The target is an OmpA-like domain-containing protein from Acetobacteraceae, possibly a single domain of it.

Target sequence: MRRALLALVILSAGLRDAAALTPTPVRQIHFDGWHARLDTAALAVLAQIAAEPPAGRWYVVEGFTDASVPPPHDRAMGLARARAAGAELIRLGIPAQLVHMRGYGATDPFSPPRGPAGMVDPAANRVTVWVCYADATICRDVRRSAP

Starting minibinder sequence: MSKEFHEFFKGFFDKIDEIEELADKNPEKAKKILKNLVDGIKYFTKKGPSSEDEKKLLDIYKETLASTLEKNPKIRKLITDKEFEEIIKFLKEK

The two are predicted to dock like this:
Amino acid sequence: MRRALLALVILSAGLRDAAALTPTPVRQIHFDGWHARLDTAALAVLAQIAAEPPAGRWYVVEGFTDASVPPPHDRAMGLARARAAGAELIRLGIPAQLVHMRGYGATDPFSPPRGPAGMVDPAANRVTVWVCYADATICRDVRRSAP
Amino acid sequence: MSKEFHEFFKGFFDKIDEIEELADKNPEKAKKILKNLVDGIKYFTKKGPSSEDEKKLLDIYKETLASTLEKNPKIRKLITDKEFEEIIKFLKEK
Repeated sequence: MRRALLALVILSAGLRDAAALTPTPVRQIHFDGWHARLDTAALAVLAQIAAEPPAGRWYVVEGFTDASVPPPHDRAMGLARARAAGAELIRLGIPAQLVHMRGYGATDPFSPPRGPAGMVDPAANRVTVWVCYADATICRDVRRSAP
Repeated sequence: MSKEFHEFFKGFFDKIDEIEELADKNPEKAKKILKNLVDGIKYFTKKGPSSEDEKKLLDIYKETLASTLEKNPKIRKLITDKEFEEIIKFLKEK
């Protein structure tokens, strides 16, 4: 009984440790035009993120546009989107020092460009929020460049 | 979008980075660059945007500069509380 119970406790702890090897959770919010305003759906996603306890976490908030926004204005819009989402996470109680915001615009530094200049792609108008725990590649890069 | 608008804002982030880098080393130069950014945004605001896209981008750049002043202590310290209040009021207009 005691050894079987201990094995179950160790297995449960191992499952939590194994969960640290899974992909870093990511959530997305979307924008329906050239703006950085958070609609009701976006606010609900951010509330769900902030409802999880922040212990041992930090948050990478990345903002994007489609290729219809010409450079470097696409970076400006992406950054404004990331800052809007990050500010809402902070308002909901996440400590500001855990929230890292970046604007990439139409160009993701880890992926090839999404189509030709001028291309409208509504799905690209988004913010991604990475809920970082471990040494996931995106999380390592943020830690190295974070203040 | 007008060529004049594009030429002014294409260097926006490089100017922000330069202001931050110079803030301790040469604060008078950093203040001059910051003043040029604020004055440029005032110019385009008063002239009025030449297209709906330019209007949206101008709003984005106003928000970006306001957030920078509110959240970056190296840059924030380059201006007085009175200057900060005046600039933020302008940037957040409309």

All structures and binding effects described here are computed, and none has been measured.

## Position 13

Problem: What does swapping F to Y at position 13, in the binder's first helix, do?

Solution: The swap is predicted to be harmless, but no improvement. F13 lies against target R75, A76 and L79. Y13 keeps the last two and hydrogen-bonds to the A76 backbone, while binder I60 loses A76 and binder T64 loses its backbone hydrogen bond to target R83. Gains and losses may cancel. The starting design remains the running best.

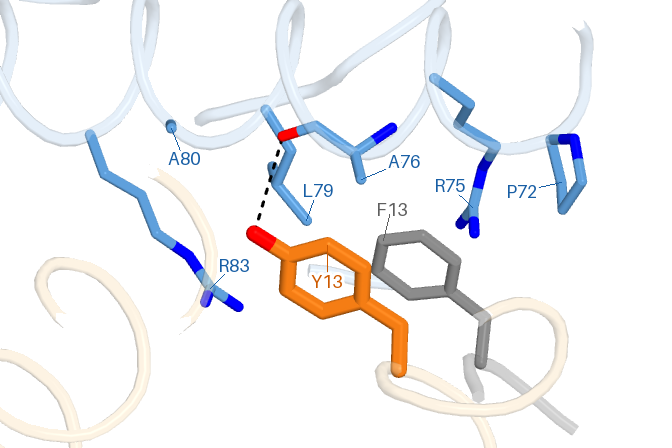
F to Y at position 13 near target A76 and L79, with the old side chain gray, the new one orange and target residues blue. Only one of the repeated predictions is pictured each time, with dashes for its possible hydrogen bonds; the text goes by what most predictions agree on, which may be fewer bonds.

## Position 61

Problem: How does N serve in place of Y at position 61, in the binder's third helix?

Solution: This variant is a far poorer predicted binder. Y61 hydrogen-bonds to target H73 and rests against H73 and A76, whereas the N61 variant cannot be placed reliably. Asparagine can form hydrogen bonds, but probably lacks the reach and ring surface needed here.

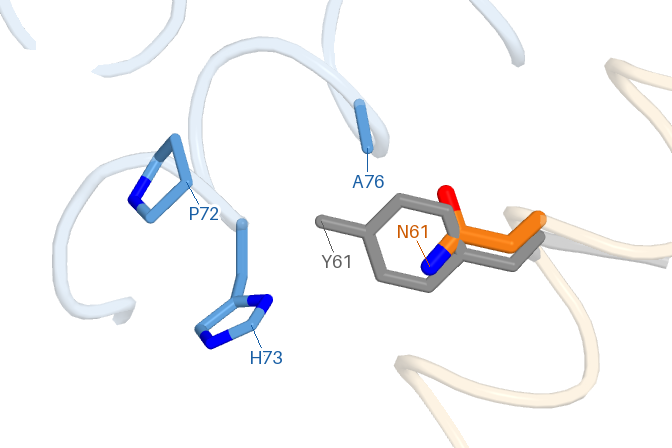
Y to N at position 61, overlaid on the earlier pose near target H73 and A76.

## Positions 9 and 53

Problem: What follows from F to I at position 9 with D to A at position 53?

Solution: The pair is computed to be strongly unfavorable. Binder F9 only grazes target P72 and H73, and binder D53 leans on target W34. The variant has no dependable binding pose, and the loss cannot be assigned to either swap.

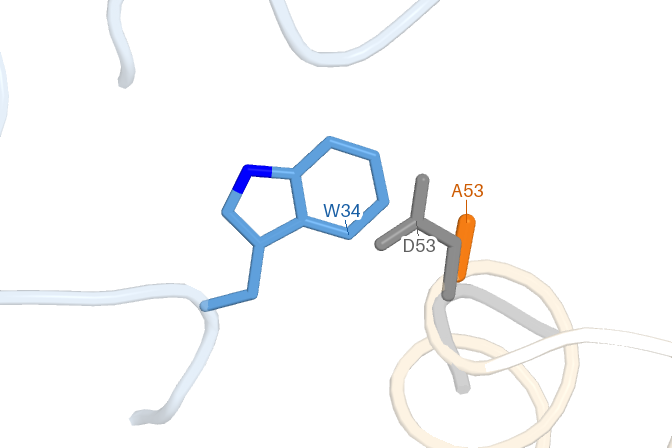
D to A at position 53, overlaid on the earlier pose beside target W34.

## Position 71

Problem: What does a charge reversal, K to E at position 71 in the third helix, bring?

Solution: It is predicted to be harmful. K71 just brushes target A87, while E71 brushes A76 in a different binding pose. Such faint contacts do not explain the result.

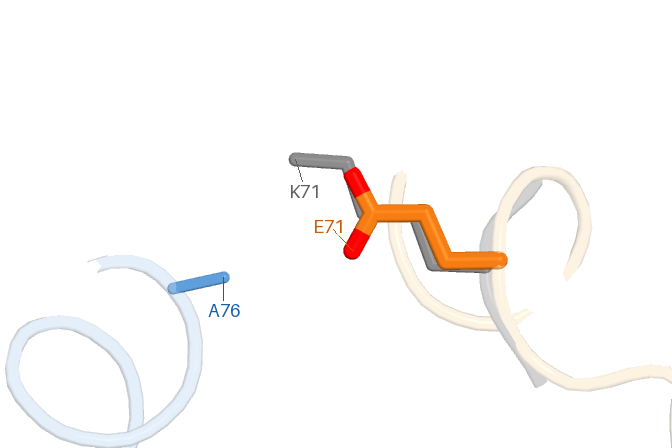
K to E at position 71 near target A76, with the old binder overlaid on the new pose.

## Position 63

Problem: How does the binder take E to N at position 63?

Solution: The variant is about level by the score. E63 scarcely reaches target A36 and A80, and N63 makes no lasting contact, so there seems little to lose. The running best is unchanged.

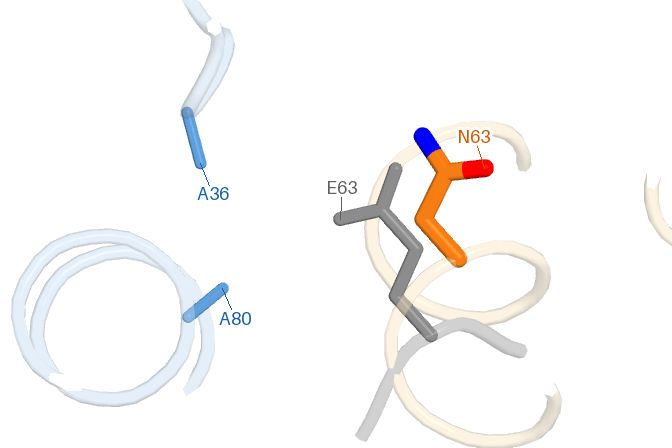
E to N at position 63 near target A36 and A80.

## Positions 6 and 53

Problem: What happens with H to K at position 6 and D to P at position 53?

Solution: Together they are predicted to be very harmful. Binder H6 hydrogen-bonds to target H73 and binder D53 touches target W34, but the variant finds no convincing placement. Lysine may be a poor partner for H73, and proline can disrupt a helix. Either could be responsible.

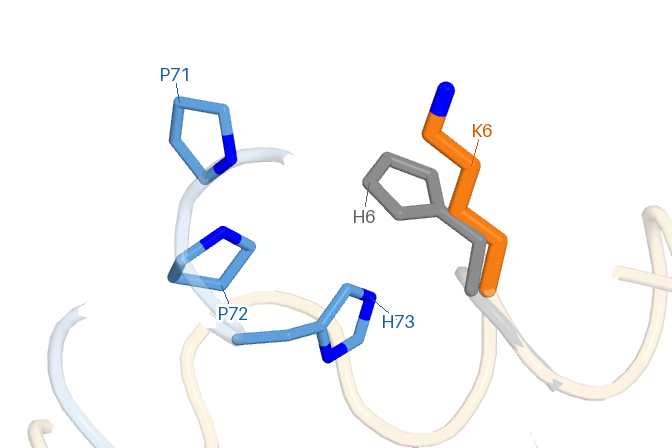
H to K at position 6, overlaid on the earlier pose near target P72 and H73.

## Positions 13 and 64

Problem: How do F to K at position 13 and T to L at position 64 fare together?

Solution: The result is far inferior by the score, and its pose is uncertain. The swaps replace the ring lying on target R75, A76 and L79, and the residue with a backbone hydrogen bond to target R83. Lysine next to arginine and nonpolar residues is a plausible problem, though neither swap is isolated.

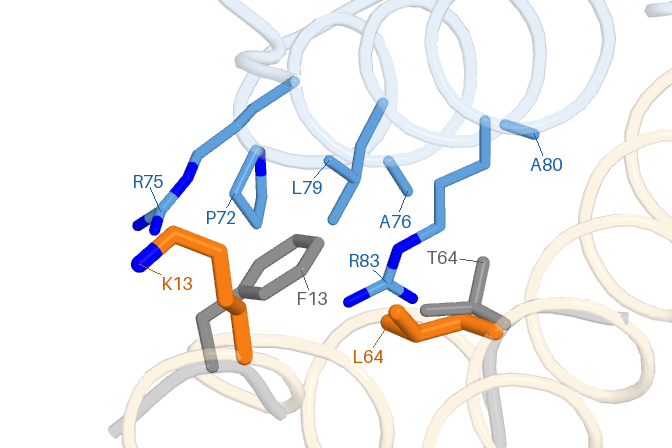
F to K at position 13 and T to L at position 64, overlaid on the earlier pose near target A76, L79 and R83.

## Position 60

Problem: What comes of I to Y at position 60, in the third helix?

Solution: The swap is computed to be highly unfavorable. I60 sits on a nonpolar patch formed by target A76, M77 and A80, and with Y60 no trustworthy pose emerges. The patch may have no room or partner for tyrosine's hydroxyl.

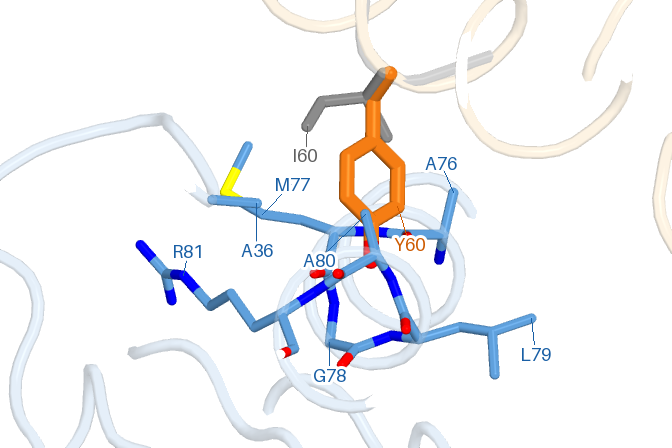
I to Y at position 60, overlaid on the earlier pose near target A76, M77 and A80.

## Position 57

Problem: What is the effect of L to F at position 57, in the same helix?

Solution: This variant is a better predicted binder and becomes the running best. L57 touches target W34 and H73, and F57 adds V69 and M77, so the ring probably covers more nonpolar surface. Binder T64 trades its backbone hydrogen bond to target R83 for another hydrogen bond to that residue, and binder K10 slips off target P72.

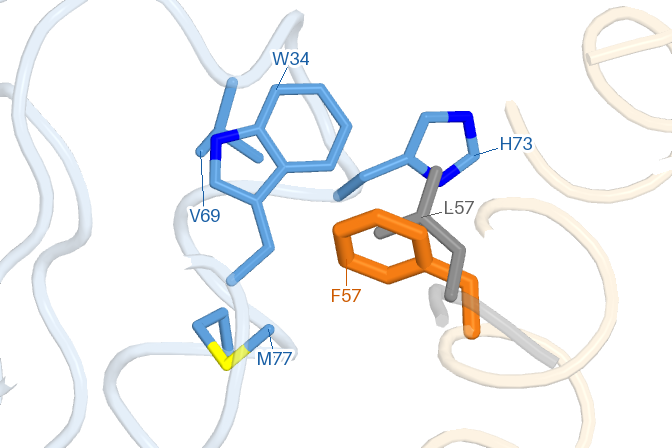
L to F at position 57 among target W34, V69, H73 and M77.

## Positions 10 and 13

Problem: How does the binder respond to K to W at position 10 with F to L at position 13?

Solution: The combination is inferior by the score and is dropped. W10 settles on target P72, which K10 hardly reaches, while L13 keeps target R75, A76 and L79 but gives up P72. Binder D14 gains a salt bridge to R75, and binder F57 and I60 gain target P70 and H35 respectively, but the T64 hydrogen bond to R83 disappears. These mixed changes identify no single cause.

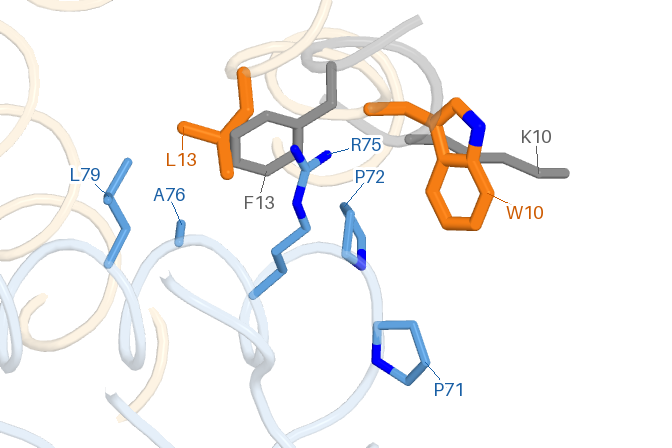
K to W at position 10 and F to L at position 13 near target P72, R75, A76 and L79.

## Position 60 again

Problem: What does I to F at position 60 do?

Solution: It is computed to be about neutral and is not kept. F60 covers target A76, M77 and A80 just as I60 does. Binder F13 leaves target R75 and gains A80 and R83, and binder D17 forms a salt bridge with R83 as T64 loses its hydrogen bond there. The patch accepts a ring, which supports the idea that tyrosine's hydroxyl is the obstacle.

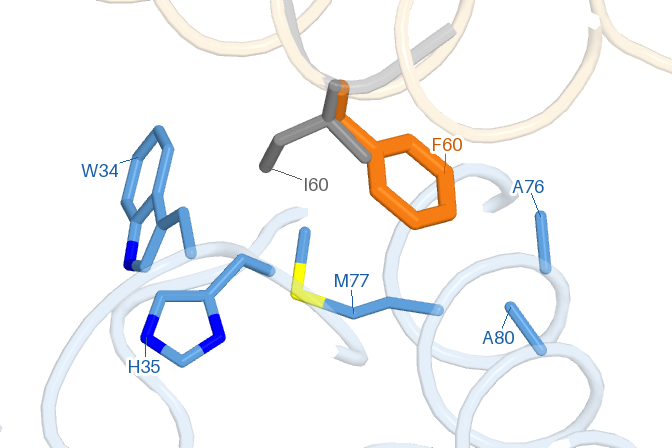
I to F at position 60 near target A76, M77 and A80, with the old binder overlaid on the new pose.

## Positions 6 and 60

Problem: What if H to D at position 6 accompanies I to F at position 60?

Solution: The pair is predicted to be very helpful, and both swaps enter the running best. D6 keeps the hydrogen bond to target H73 and also touches P72, while F60 holds the same nonpolar patch. Binder M1, K10 and F13 gain target P70, P72 and A80 respectively, though the F13 contact with R75 and the T64 bond to R83 go.

Since F60 alone changes little, D6 makes the difference, at least alongside F60. Its short, negatively charged side chain may be a better hydrogen-bond acceptor for H73.

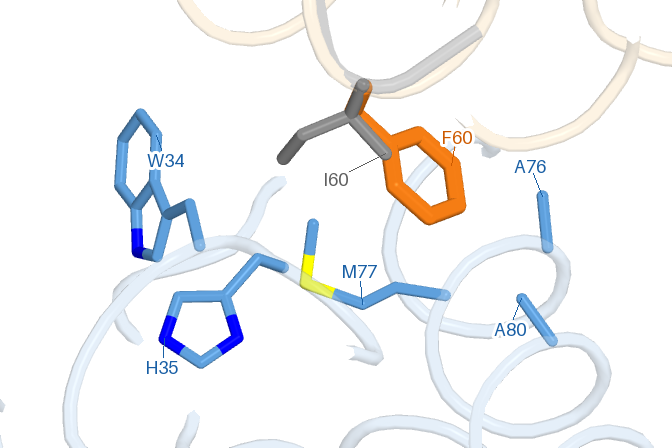
I to F at position 60 beside target A76, M77 and A80, with the old binder overlaid on the new pose.

## Positions 9 and 53 again

Problem: Where do F to R at position 9 and D to N at position 53 lead?

Solution: They give a much poorer predicted binder, with no reliable pose. Beforehand, binder F9 only skims target H73 and binder D53 rests on target W34. F9 might support the binder's own fold, or the added positive charge might be unwelcome, but the two swaps cannot be separated.

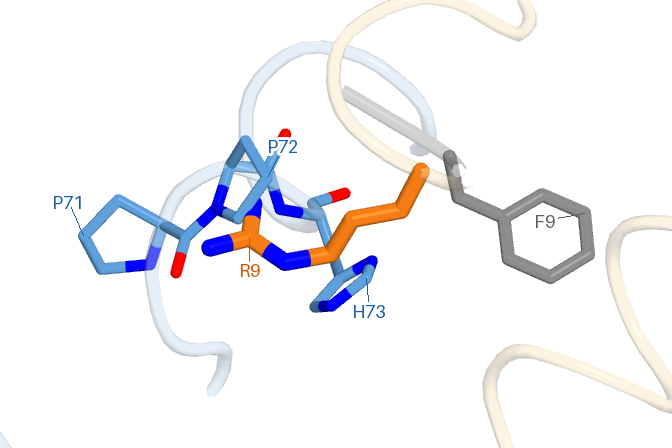
F to R at position 9, overlaid on the earlier pose near target P72 and H73.

## Position 57 again

Problem: With D6 and F60 present, what does F to L at position 57 do?

Solution: The reversal is computed to be favorable and becomes the running best. F57 touches target W34, V69, P70, H73 and M77, while L57 keeps only W34 and H73, so contacts alone do not explain the gain. Leucine may fit more easily beside the bulky F60, one helical turn away. The preferred size here appears to depend on the rest of the binder.

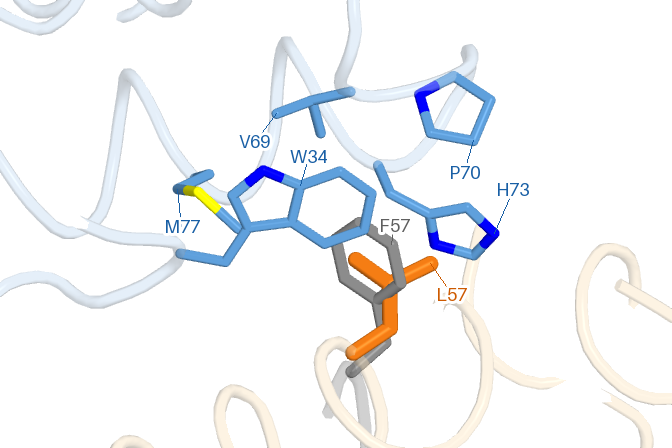
F to L at position 57 among target W34, V69, P70, H73 and M77.

## Position 10

Problem: How does K to Y at position 10 compare?

Solution: Predicted binding is essentially unchanged, so K10 stays. Both side chains lie against target P72, suggesting that lysine's carbon chain serves about as well as a ring.

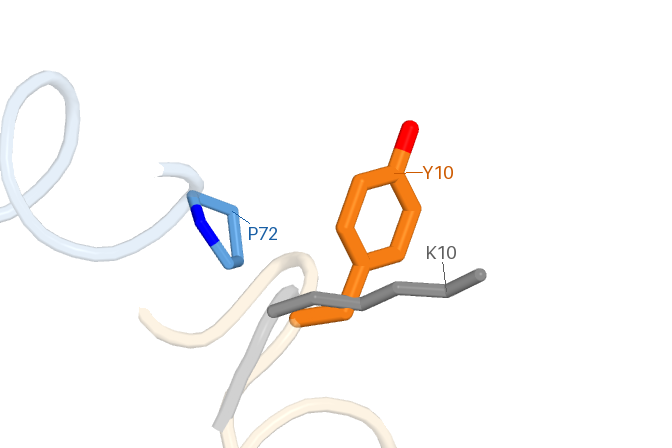
K to Y at position 10 beside target P72.

## Charge at position 60

Problem: What results from F to E at position 60?

Solution: This swap is predicted to be severely harmful. E60 leaves target A76, M77 and A80 for W34, H35 and a salt bridge with R37. Binder F13 loses target L79 and R83, and binder Y61 loses A76. New contacts, including a salt bridge from binder D14 to R83, apparently cannot replace the nonpolar packing.

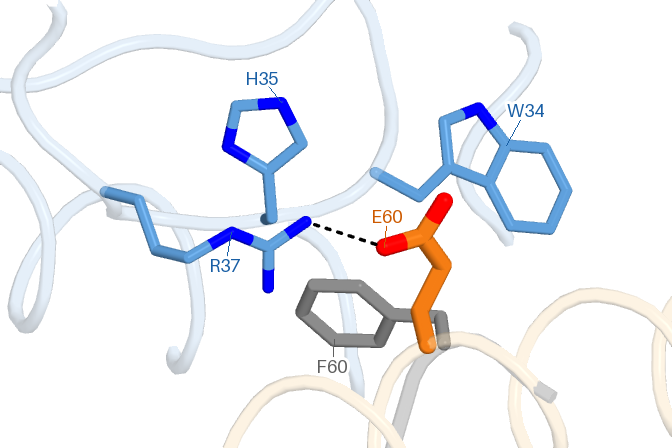
F to E at position 60 near target W34, H35 and R37, with the old binder overlaid on the new pose.

## Position 56

Problem: What does K to M at position 56 change?

Solution: The swap is computed to make little difference and is not adopted. Both long side chains rest on target W34, so this contact probably does not need lysine's charge.

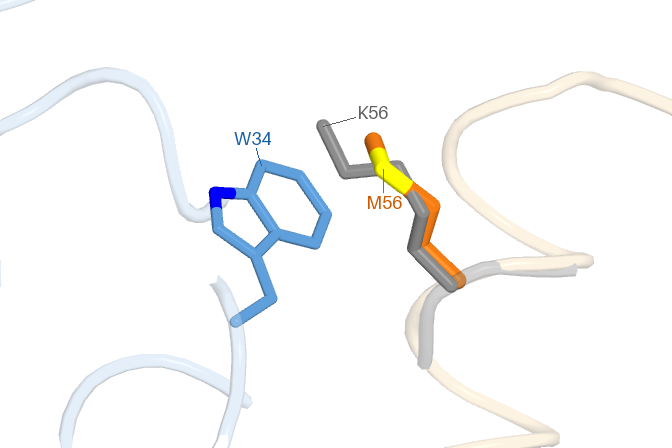
K to M at position 56 beside target W34.

## Positions 53 and 60

Problem: How do D to S at position 53 and F to V at position 60 work together?

Solution: They make a poorer predicted binder. S53 still touches target W34, but V60 only grazes target W34, H35, M77 and A80, where F60 sits firmly on A76, M77 and A80. Valine may be too small, although serine could share in the loss.

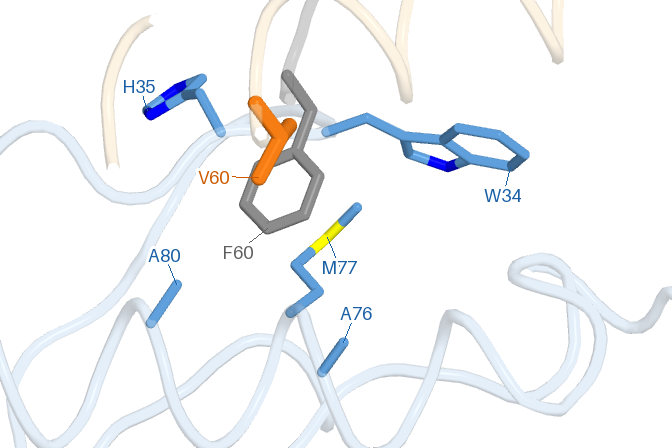
F to V at position 60 near target W34, H35, A76, M77 and A80.

## What the predictions favor

The overall best carries H to D at position 6 and I to F at position 60, with L57 restored. It is a far better predicted binder than the start, with a confidently modelled interface.

Final sequence: MSKEFDEFFKGFFDKIDEIEELADKNPEKAKKILKNLVDGIKYFTKKGPSSEDEKKLLDFYKETLASTLEKNPKIRKLITDKEFEEIIKFLKEK

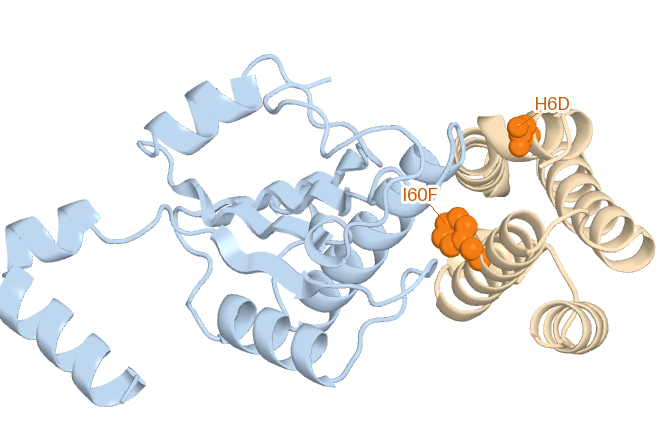
The final complex, with the target pale blue, the binder pale orange and side chains that differ from the start as orange spheres.

The predictions favor a binder that surrounds target H73 and covers the nonpolar helix face beside it. Binder D6 and Y61 hydrogen-bond to H73, with F5 and L57 packed against it. Position 60 calls for a sizable nonpolar side chain on target A76, M77 and A80, with phenylalanine in the best design. Position 13 suits a ring, F or Y, over target A76 and L79. At position 57, leucine is favored alongside D6 and F60, and phenylalanine alongside H6 and I60.

The edges appear more tolerant: K or Y serves at position 10 against target P72, and K or M at position 56 against target W34. In the final model, binder D17 and E63 form salt bridges with target R83 and R37.

The predictions argue against Y or E at position 60, N at position 61 and E at position 71. Replacing F9 or D53, or putting V at position 60, also calls for caution, though those swaps appear only in unfavorable pairs.